# Antibody variants against a Nannocystis phosphopantetheine attachment site

The target is a phosphopantetheine attachment site protein from Nannocystis, possibly a single domain of it.

Target sequence: MTEAASPTYEAVLAKIFAYFDENLAEKPATPVSEQSHLIQDLRLDSMQSFEMVSDLEDHFGITMPMELFQHVVTVGDVAREVVKVIAQERGEA

Starting antibody Fv, numbered sequentially along each chain: VH: EVQLVQSGAEVKKPGASVKVSCKASGYTFTDSSIHWVRQAPGQGLEWIGGIVLSRGRTKYRQKFQGRVTMTADTSTSTVYMELSSLRSEDTAVYYCARLTSYRGGGPNENAFDVWGQGTLVTVSS VL: DVQVTQSPSSLSASVGDRVTITCRSSQSLPEDYAKIGLSWYLHKPGKAPQLLIYEASTRASGVPDRFSGSGSGTDFTLTISSLQPEDFATYYCMQIWALQATFGQGTKVEIK

Co-folded model of the target and the binder:
């Protein structure tokens, strides 16, 4: 479950980076990385969090219930949850 | 001056639908989401759902999924909430409220800062 | 679903009293997110709700200094340091994340 370098993980991570590059009003002091904290580093609010999740759902054709995010803190955490959901919806996990 | 102005009171029979409007002014409409909150007699505030105005995406409380539809007309800066299959327990004052986003950093407004005046919807046979 | 529980459901107080209302959220959110999405509202019959506090502790514009908010994790508090005649109302906490919002059941503050 910690296969962070898989092609799916890298593709998901790249999509998340592109999303923030296009949609943050101000560039963060450090470049966005998989270690970036969604709240403390990227300052996401409720609307931005909803839009990020919705954009990922649309792009990958998946559904991500709010319960999946209970332990999500970083960009990498988001990517790992997306990878899990893709695997579940496209095949038996 | 930021304002949300709602349509007037409605009286409906069980099984009907109601569509309430909320017209926004005094700010950039697409920088926000509009949410609907109701209060039935003797009850507390209850969130129904919201619509993000930049893309028209919606989020509904599960209890209302399948009975509520929220739409927007950006040319008139107006949001609509339609609640169908009305029952007597849907009698309430319905409020629209704004949630704004402070994109990209600094303090965020994760709260309903501006509210409409409320619309009484009465469902009675 | 996030559940939000206020305490007490009602209280009686006199002008000048210190009033404390608590709000506890259930654990369906990352712990740090609970604070940023936590807000307090005042509601009087026949009027729209009014935002008092957002992000657990930040006073909204125009809200008197007697209102303060505190807390973290799942436990949050609204304090009115010296109750005024206009403060007799019902108070709600609300928690929001990713556009999903939940109100507490409310606390009615009545004149003794």
């Amino acid at each position: 479950m910690t296969e962070a370098a898989s092609p799916t993980y890298e593709a998901v991570l790249a999509k998340i980076f592109a999303y923030f590059d296009e949609n943050l009003a101000e560039k963060p002091a450090t470049p966005v990385s998989e270690q970036s904290h969604l709240i403390q580093d990227l300052r996401l609010d409720s609307m931005q969090s909803f839009e990020m999740v919705s954009d990922l759902e649309d792009h990958f054709g998946i559904t991500m219930p709010m319960e999946l995010f209970q332990h999500v803190v970083t960009v990498g955490d988001v990517a790992r949850e997306v990878v899990k959901v893709i695997a579940q919806e496209r095949g038996e996990a | 001056e930021v304002q949300l102005v709602q349509s007037g009171a409605e009286v409906k029979k069980p099984g009907a639908s109601v569509k309430v409007s909320c017209k926004a002014s005094g700010y950039t409409f697409t920088d926000s989401s509009i949410h609907w909150v109701r209060q039935a007699p003797g009850q507390g505030l209850e969130w129904i759902g919201g619509i993000v105005l930049s893309r028209g995406r919606t989020k509904y409380r599960q209890k209302f999924q399948g009975r509520v539809t929220m739409t927007a007309d950006t040319s008139t800066s107006t949001v609509y909430m339609e609640l169908s299959s009305l029952r007597s327990e849907d009698t309430a004052v319905y409020y629209c409220a704004r949630l704004t986003s402070y994109r990209g950093g600094g303090p965020n407004e994760n709260a309903f800062d501006v509210w409409g005046q409320g619309t009484l919807v009465t469902v009675s046979s | 679903d996030v559940q939000v529980t206020q305490s007490p459901s009602s209280l009686s107080a006199s002008v000048g009293d210190r009033v404390t209302i608590t709000c506890r959220s259930s654990q369906s959110l990352p712990e740090d997110y609970a604070k940023i999405g936590l807000s307090w509202y005042l509601h009087k019959p026949g009027k729209a709700p009014q935002l008092l506090i957002y992000e657990a502790s930040t006073r909204a514009s125009g809200v008197p200094d007697r209102f303060s908010g505190s807390g973290s994790g799942t436990d949050f508090t609204l304090t009115i340091s010296s109750l005024q005649p206009e403060d007799f109302a019902t108070y709600y906490c609300m928690q929001i994340w990713a556009l999903q919002a939940t109100f507490g059941q409310g606390t009615k503050v009545e004149i003794k």

All structures and effects on binding are computed rather than measured, and reflect how a prediction model rates the interface.

## 1. Light-chain Q100R

In CDR-L3, Q100R scores level with the starting sequence, which remains the working design. Arginine lies against target Met66 as glutamine did, and that hydrophobic residue offers its charge no partner. Contacts gained elsewhere bring no net benefit.

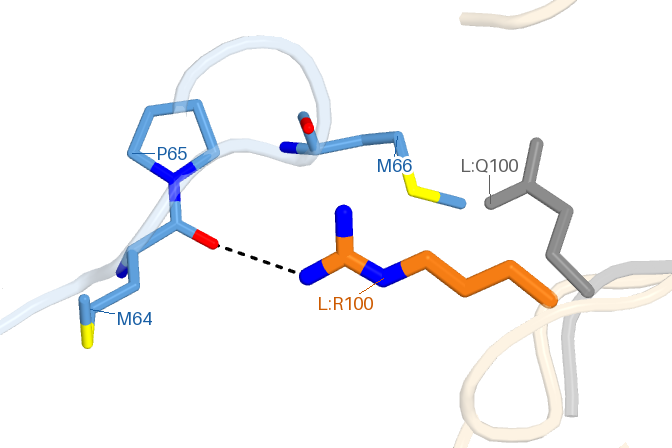
Light-chain Q100R, with the old side chain gray, the new one orange, and target Met64, Pro65 and Met66 blue. The close-ups each come from a single predicted structure, whose polar contacts are dashed; the description keeps to bonds found in a majority of the models.

## 2. Heavy-chain G106Q

Predicted affinity is essentially unchanged by G106Q in CDR-H3, so glycine stays. Neither residue makes a steady contact with the target, leaving the added amide without an interface role.

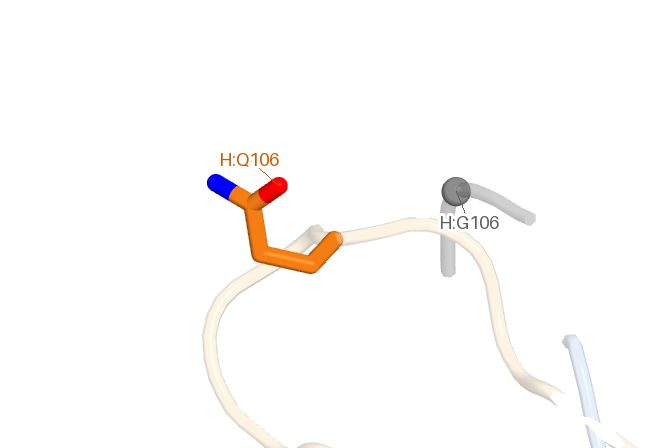
Heavy-chain G106Q, with the old binder superposed on the new pose and no target residue close enough to draw.

## 3. Heavy-chain G104H

G104H, also in CDR-H3, scores about the same as the working design and is set aside. Despite its size, the imidazole ring finds no lasting target contact, and glycine had none either.

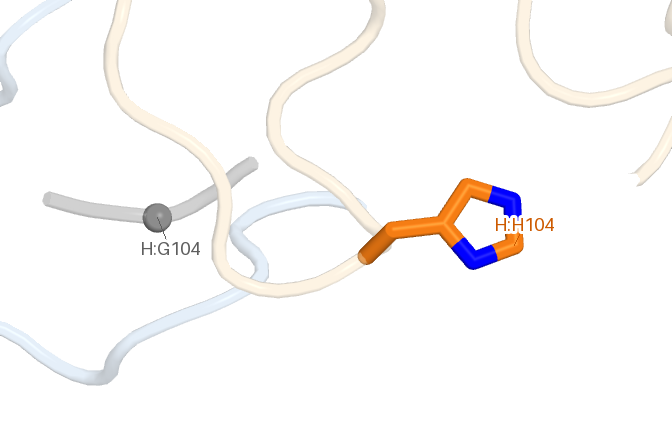
Heavy-chain G104H, with the old binder overlaid on the new pose and no target residue within drawing range.

## 4. Heavy-chain R57F

The CDR-H2 mutation R57F is inferior by the score and is dropped. Arginine rests against target Phe50 and Ser54 while forming salt bridges with target Glu51 and Asp58. Phenylalanine preserves the packing and extends it to target Asp55, but cannot pair with acids. This acidic helix face appears to favor a side chain that combines a long hydrocarbon stem with a positive charge.

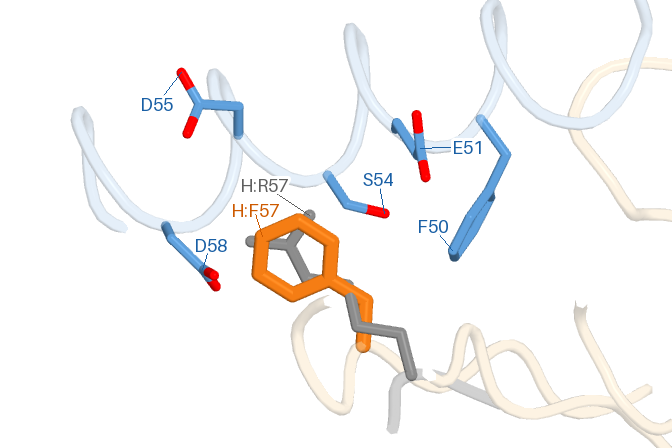
Heavy-chain R57F beside target Phe50, Glu51, Ser54, Asp55 and Asp58.

## 5. Light-chain A98N

With A98N in CDR-L3, predicted affinity is higher, and the mutation enters the working design. Asparagine keeps alanine's backbone hydrogen bond to target Ser46 and its contact with target Phe50, then adds a hydrogen bond to the Phe50 backbone. The gain plausibly comes from a compact amide reaching the target main chain without disturbing the existing fit.

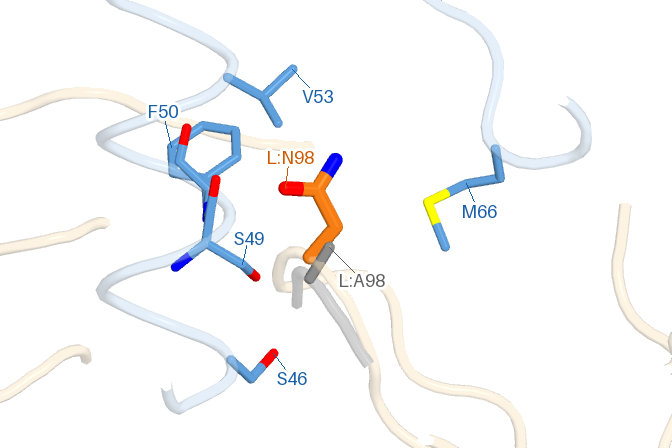
Light-chain A98N among target Ser46, Ser49, Phe50, Val53 and Met66.

## 6. Light-chain L99D

L99D, at the next CDR-L3 position, scores far below the working design and is discarded. Leucine covers target Met47 and Phe50 while its backbone hydrogen-bonds to target Ser46. With aspartate, the complex cannot be placed reliably, so the new contacts are unknown. Burying a carboxylate against this hydrophobic patch is probably costly.

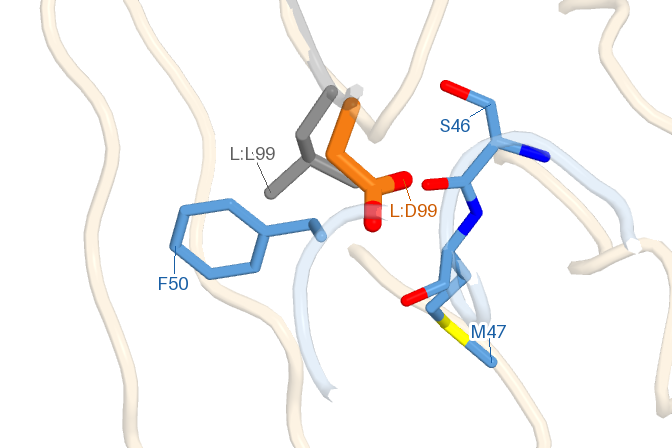
Light-chain L99D superposed on the earlier design's pose, with target Ser46, Met47 and Phe50.

## 7. Light-chain D32E

The score hardly moves with D32E in CDR-L1, and aspartate is retained. Both acids touch target Ile39, but the longer glutamate hydrogen-bonds to target His37 in place of Gln40. The exchange seems roughly even, although heavy-chain Arg103 also gains a hydrogen bond to target Asn23.

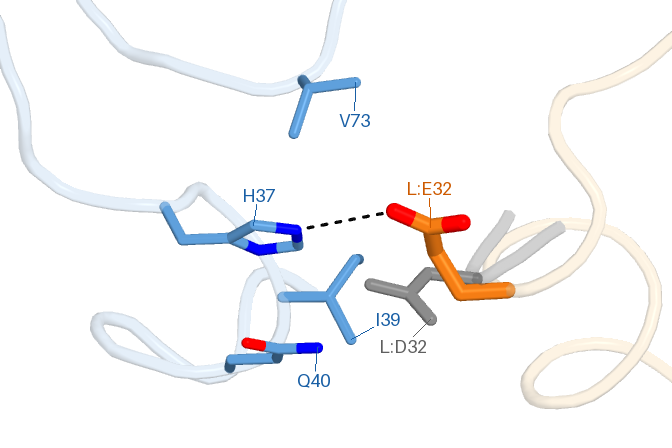
Light-chain D32E near target His37, Ile39, Gln40 and Val73.

## 8. Light-chain L99Q

Predicted affinity is much lower with L99Q, so leucine stays in CDR-L3. Again, no dependable binding arrangement emerges. Because glutamine is neutral, charge alone cannot explain both this result and that of aspartate. The likelier common cause is the loss of a nonpolar partner for target Met47 and Phe50.

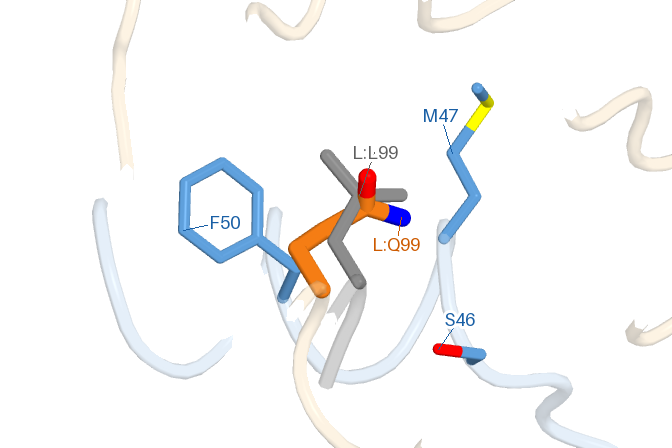
Light-chain L99Q with target Ser46, Met47 and Phe50.

## 9. Heavy-chain R55H

R55H in CDR-H2 scores below the working design and is not kept. Arginine forms salt bridges with target Glu51 and Asp55, whereas the shorter, largely neutral histidine merely leans against Glu51. Heavy-chain Arg57 also loses its bridge to that glutamate. Reach and positive charge again seem to matter along the acidic helix.

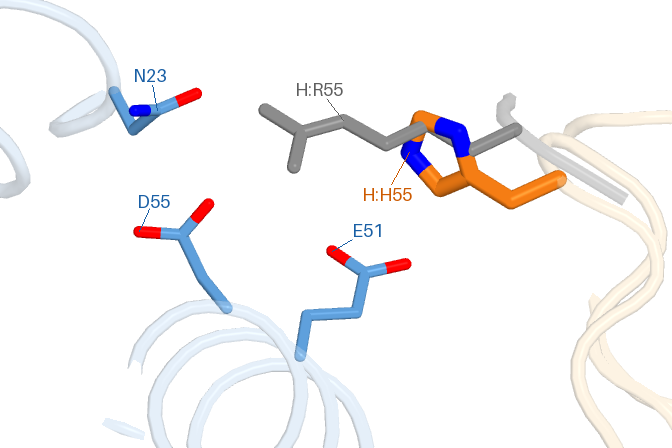
Heavy-chain R55H near target Asn23, Glu51 and Asp55.

## 10. Light-chain L99W

By the score, L99W is inferior, and the working design stands. Tryptophan still covers target Met47 and Phe50, but both it and light-chain Asn98 lose their backbone hydrogen bonds to target Ser46. Heavy-chain contacts with target Asp45 and Glu51 are lost too. The penalty is milder than for the polar replacements, suggesting that this CDR-L3 site needs hydrophobicity but accommodates a large ring poorly.

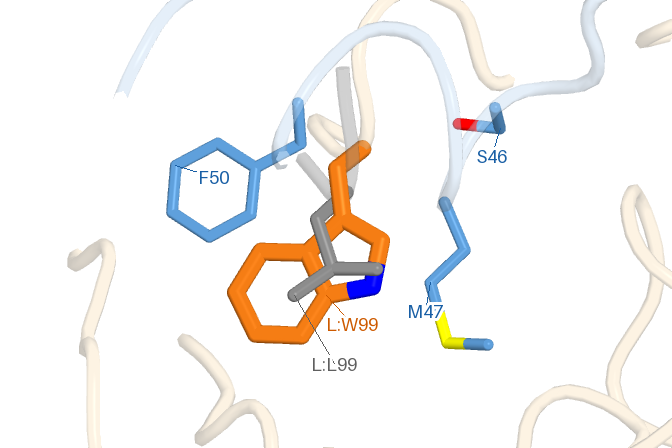
Light-chain L99W beside target Ser46, Met47 and Phe50.

## 11. Heavy-chain S54P

S54P in CDR-H2 leaves predicted affinity about where it was and is not adopted. Serine only grazes target Glu51, and proline has no persistent contact, so little is surrendered or gained.

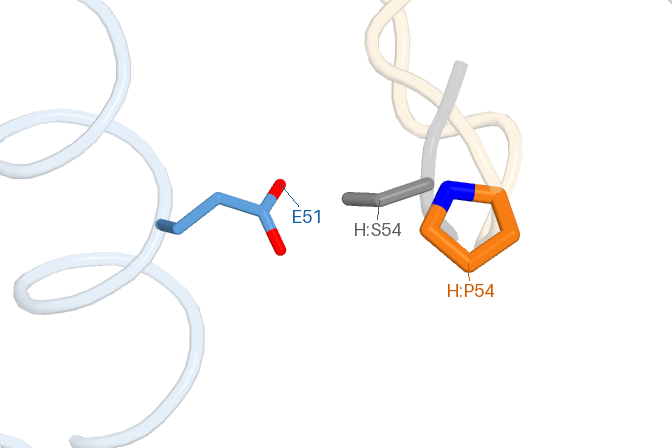
Heavy-chain S54P near target Glu51.

## 12. Heavy-chain V52L

The CDR-H2 variant V52L scores above the working design and replaces it. Leucine meets the same target residues as valine: Met47, Phe50 and Glu51. Around it, heavy-chain Ser54 gains a hydrogen bond to target Glu51, heavy-chain Arg55 settles against that glutamate, and heavy-chain Arg57 moves a salt bridge from target Glu51 to Glu57. The longer side chain may seat the loop more favorably, outweighing lost light-chain contacts with target Ser46 and Met66.

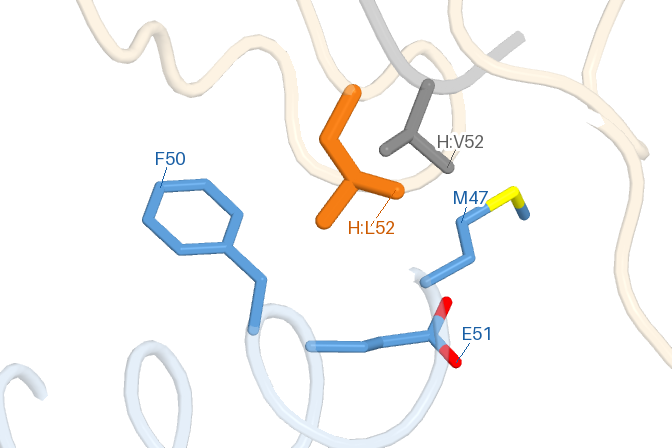
Heavy-chain V52L against target Met47, Phe50 and Glu51.

## 13. Heavy-chain S101W

S101W in CDR-H3 is far inferior by the score and is rejected. Serine hydrogen-bonds to target Asp45 and touches target Met47. Tryptophan gives up that bond and spreads across target Met47, Gln48 and Glu51 as the pose shifts. Despite some new contacts, heavy-chain Tyr102 loses its hold on target Arg43 and Asp45, and heavy-chain Leu52 parts from target Met47. The indole appears too bulky for the original arrangement.

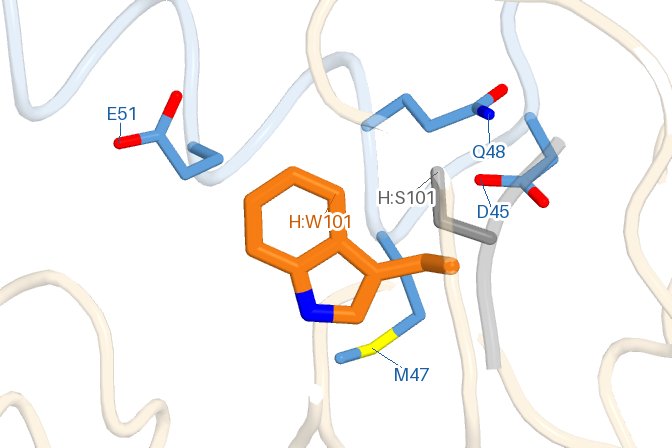
Heavy-chain S101W among target Asp45, Met47, Gln48 and Glu51.

## 14. Heavy-chain R103S

Predicted affinity falls sharply with R103S in CDR-H3, so arginine remains. In the working design it forms a salt bridge with target Glu51, whereas serine makes no stable contact. Heavy-chain Arg55 also disengages from that glutamate, and heavy-chain Ser101 loses its hydrogen bond to target Asp45. The arginine may therefore support a wider polar network.

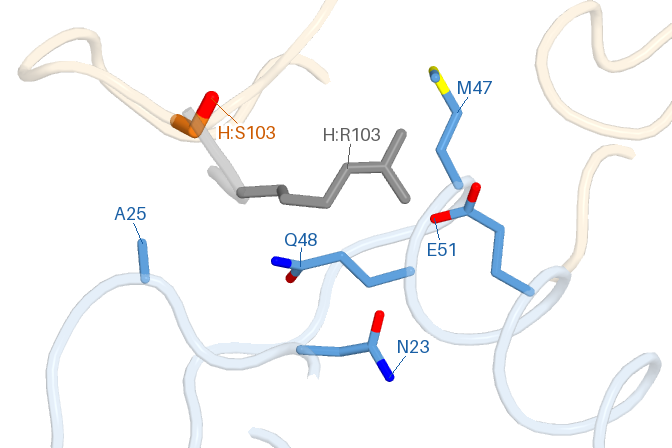
Heavy-chain R103S with target Asn23, Ala25, Met47, Gln48 and Glu51.

## 15. Light-chain P30N

P30N in CDR-L1 is superior by the score and is carried forward. Proline sits against target Gln70, while asparagine only brushes target Phe69, Gln70, Val72 and Val73. Light-chain Asn98 also loses packing with target Ser49. These contacts do not explain the gain.

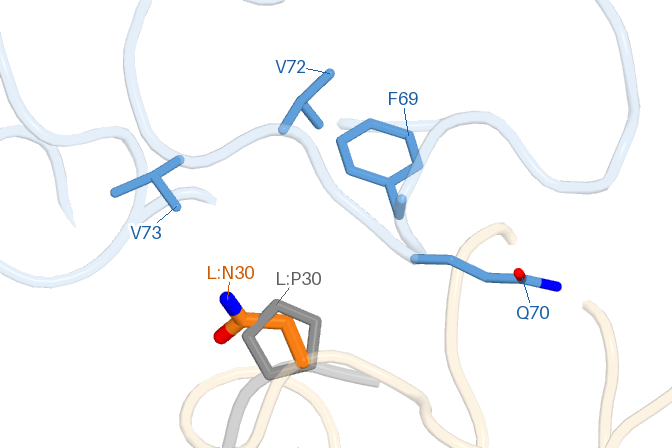
Light-chain P30N beside target Phe69, Gln70, Val72 and Val73.

## 16. Heavy-chain L99Y

In CDR-H3, L99Y gives lower predicted affinity and is left out. Leucine makes only glancing contact with target Ser46 and Met47, and tyrosine engages both more fully. Heavy-chain Asn108 gains a hydrogen bond to target Asp45, but heavy-chain Asn110 loses its packing there, and light-chain Trp97 leaves target Ile39. The larger ring may make its contacts at its neighbors' expense.

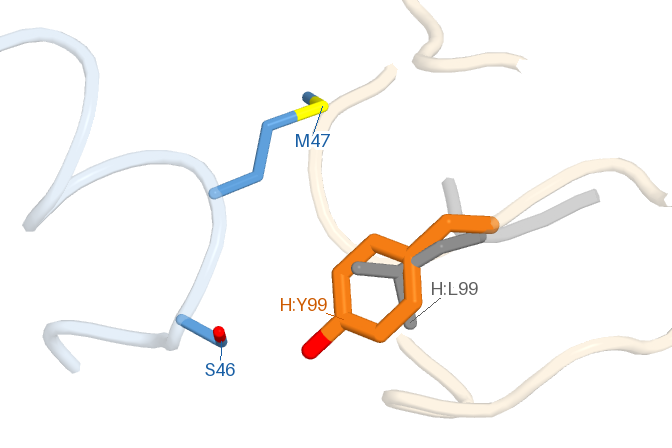
Heavy-chain L99Y next to target Ser46 and Met47.

## 17. Heavy-chain L52I

L52I in CDR-H2 scores far below the working design, which keeps leucine. Both isomers contact target Met47, Phe50 and Glu51. With isoleucine, however, heavy-chain Arg55 loses packing against target Glu51, heavy-chain Arg57 switches a bridge from target Glu57 to Asp55, and light-chain Trp97 separates from target Ile39. Since valine also trails leucine, branching at the beta carbon may fit poorly here, though the contacts do not fully account for so large a drop.

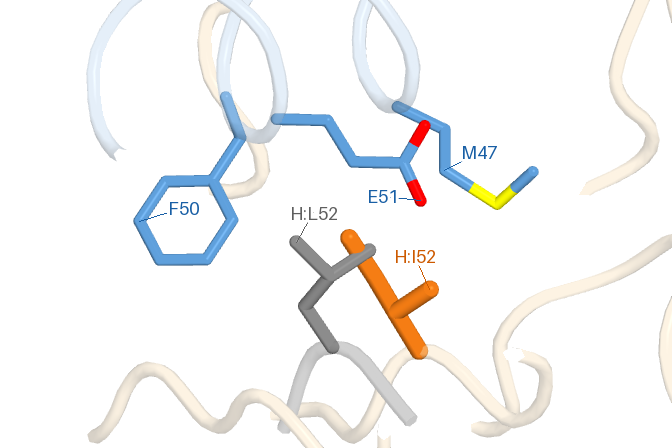
Heavy-chain L52I against target Met47, Phe50 and Glu51.

## The final design and what the target favors

The best design combines heavy-chain V52L with light-chain P30N/A98N. It scores far above the start, and its interface is predicted with confidence.

Final sequence: VH: EVQLVQSGAEVKKPGASVKVSCKASGYTFTDSSIHWVRQAPGQGLEWIGGILLSRGRTKYRQKFQGRVTMTADTSTSTVYMELSSLRSEDTAVYYCARLTSYRGGGPNENAFDVWGQGTLVTVSS VL: DVQVTQSPSSLSASVGDRVTITCRSSQSLNEDYAKIGLSWYLHKPGKAPQLLIYEASTRASGVPDRFSGSGSGTDFTLTISSLQPEDFATYYCMQIWNLQATFGQGTKVEIK

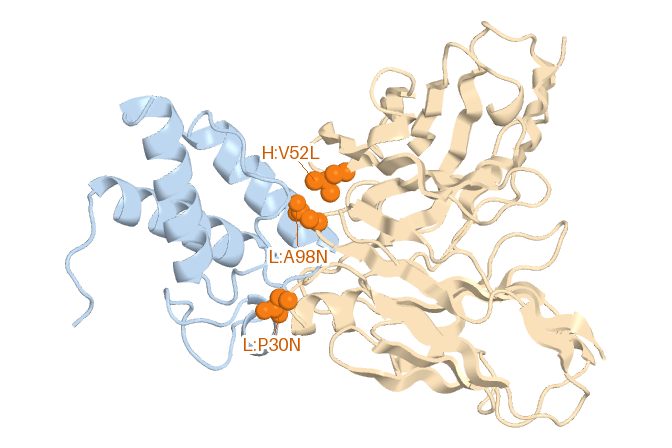
The final complex, with the target pale blue, the binder pale orange and the side chains that differ from the start as orange spheres.

The predictions favor a closely fitted hydrophobic center over target Met47 and Phe50, supplied by leucines at heavy-chain 52 and light-chain 99. Beside it, they favor long, positive side chains: heavy-chain Arg55, Arg57 and Arg103 together pair with target Glu51, Asp55, Glu57 and Asp58. Compact polar residues suit the nearby hydrogen-bonding sites, with heavy-chain Ser101 at target Asp45 and light-chain Asn98 at target Ser46, Ser49 and Phe50. Asparagine is also preferred to proline at light-chain 30, for unclear reasons. Light-chain Tyr33 and Trp97 provide aromatic contacts with target Ile39 and Phe69, although no variant tests them.

The predictions argue against polar residues at light-chain 99, beta-branched residues at heavy-chain 52, and removal of those interface arginines. They also disfavor large aromatic rings at heavy-chain 99 and 101 or light-chain 99, where added bulk appears to cost more in neighboring contacts than it gains.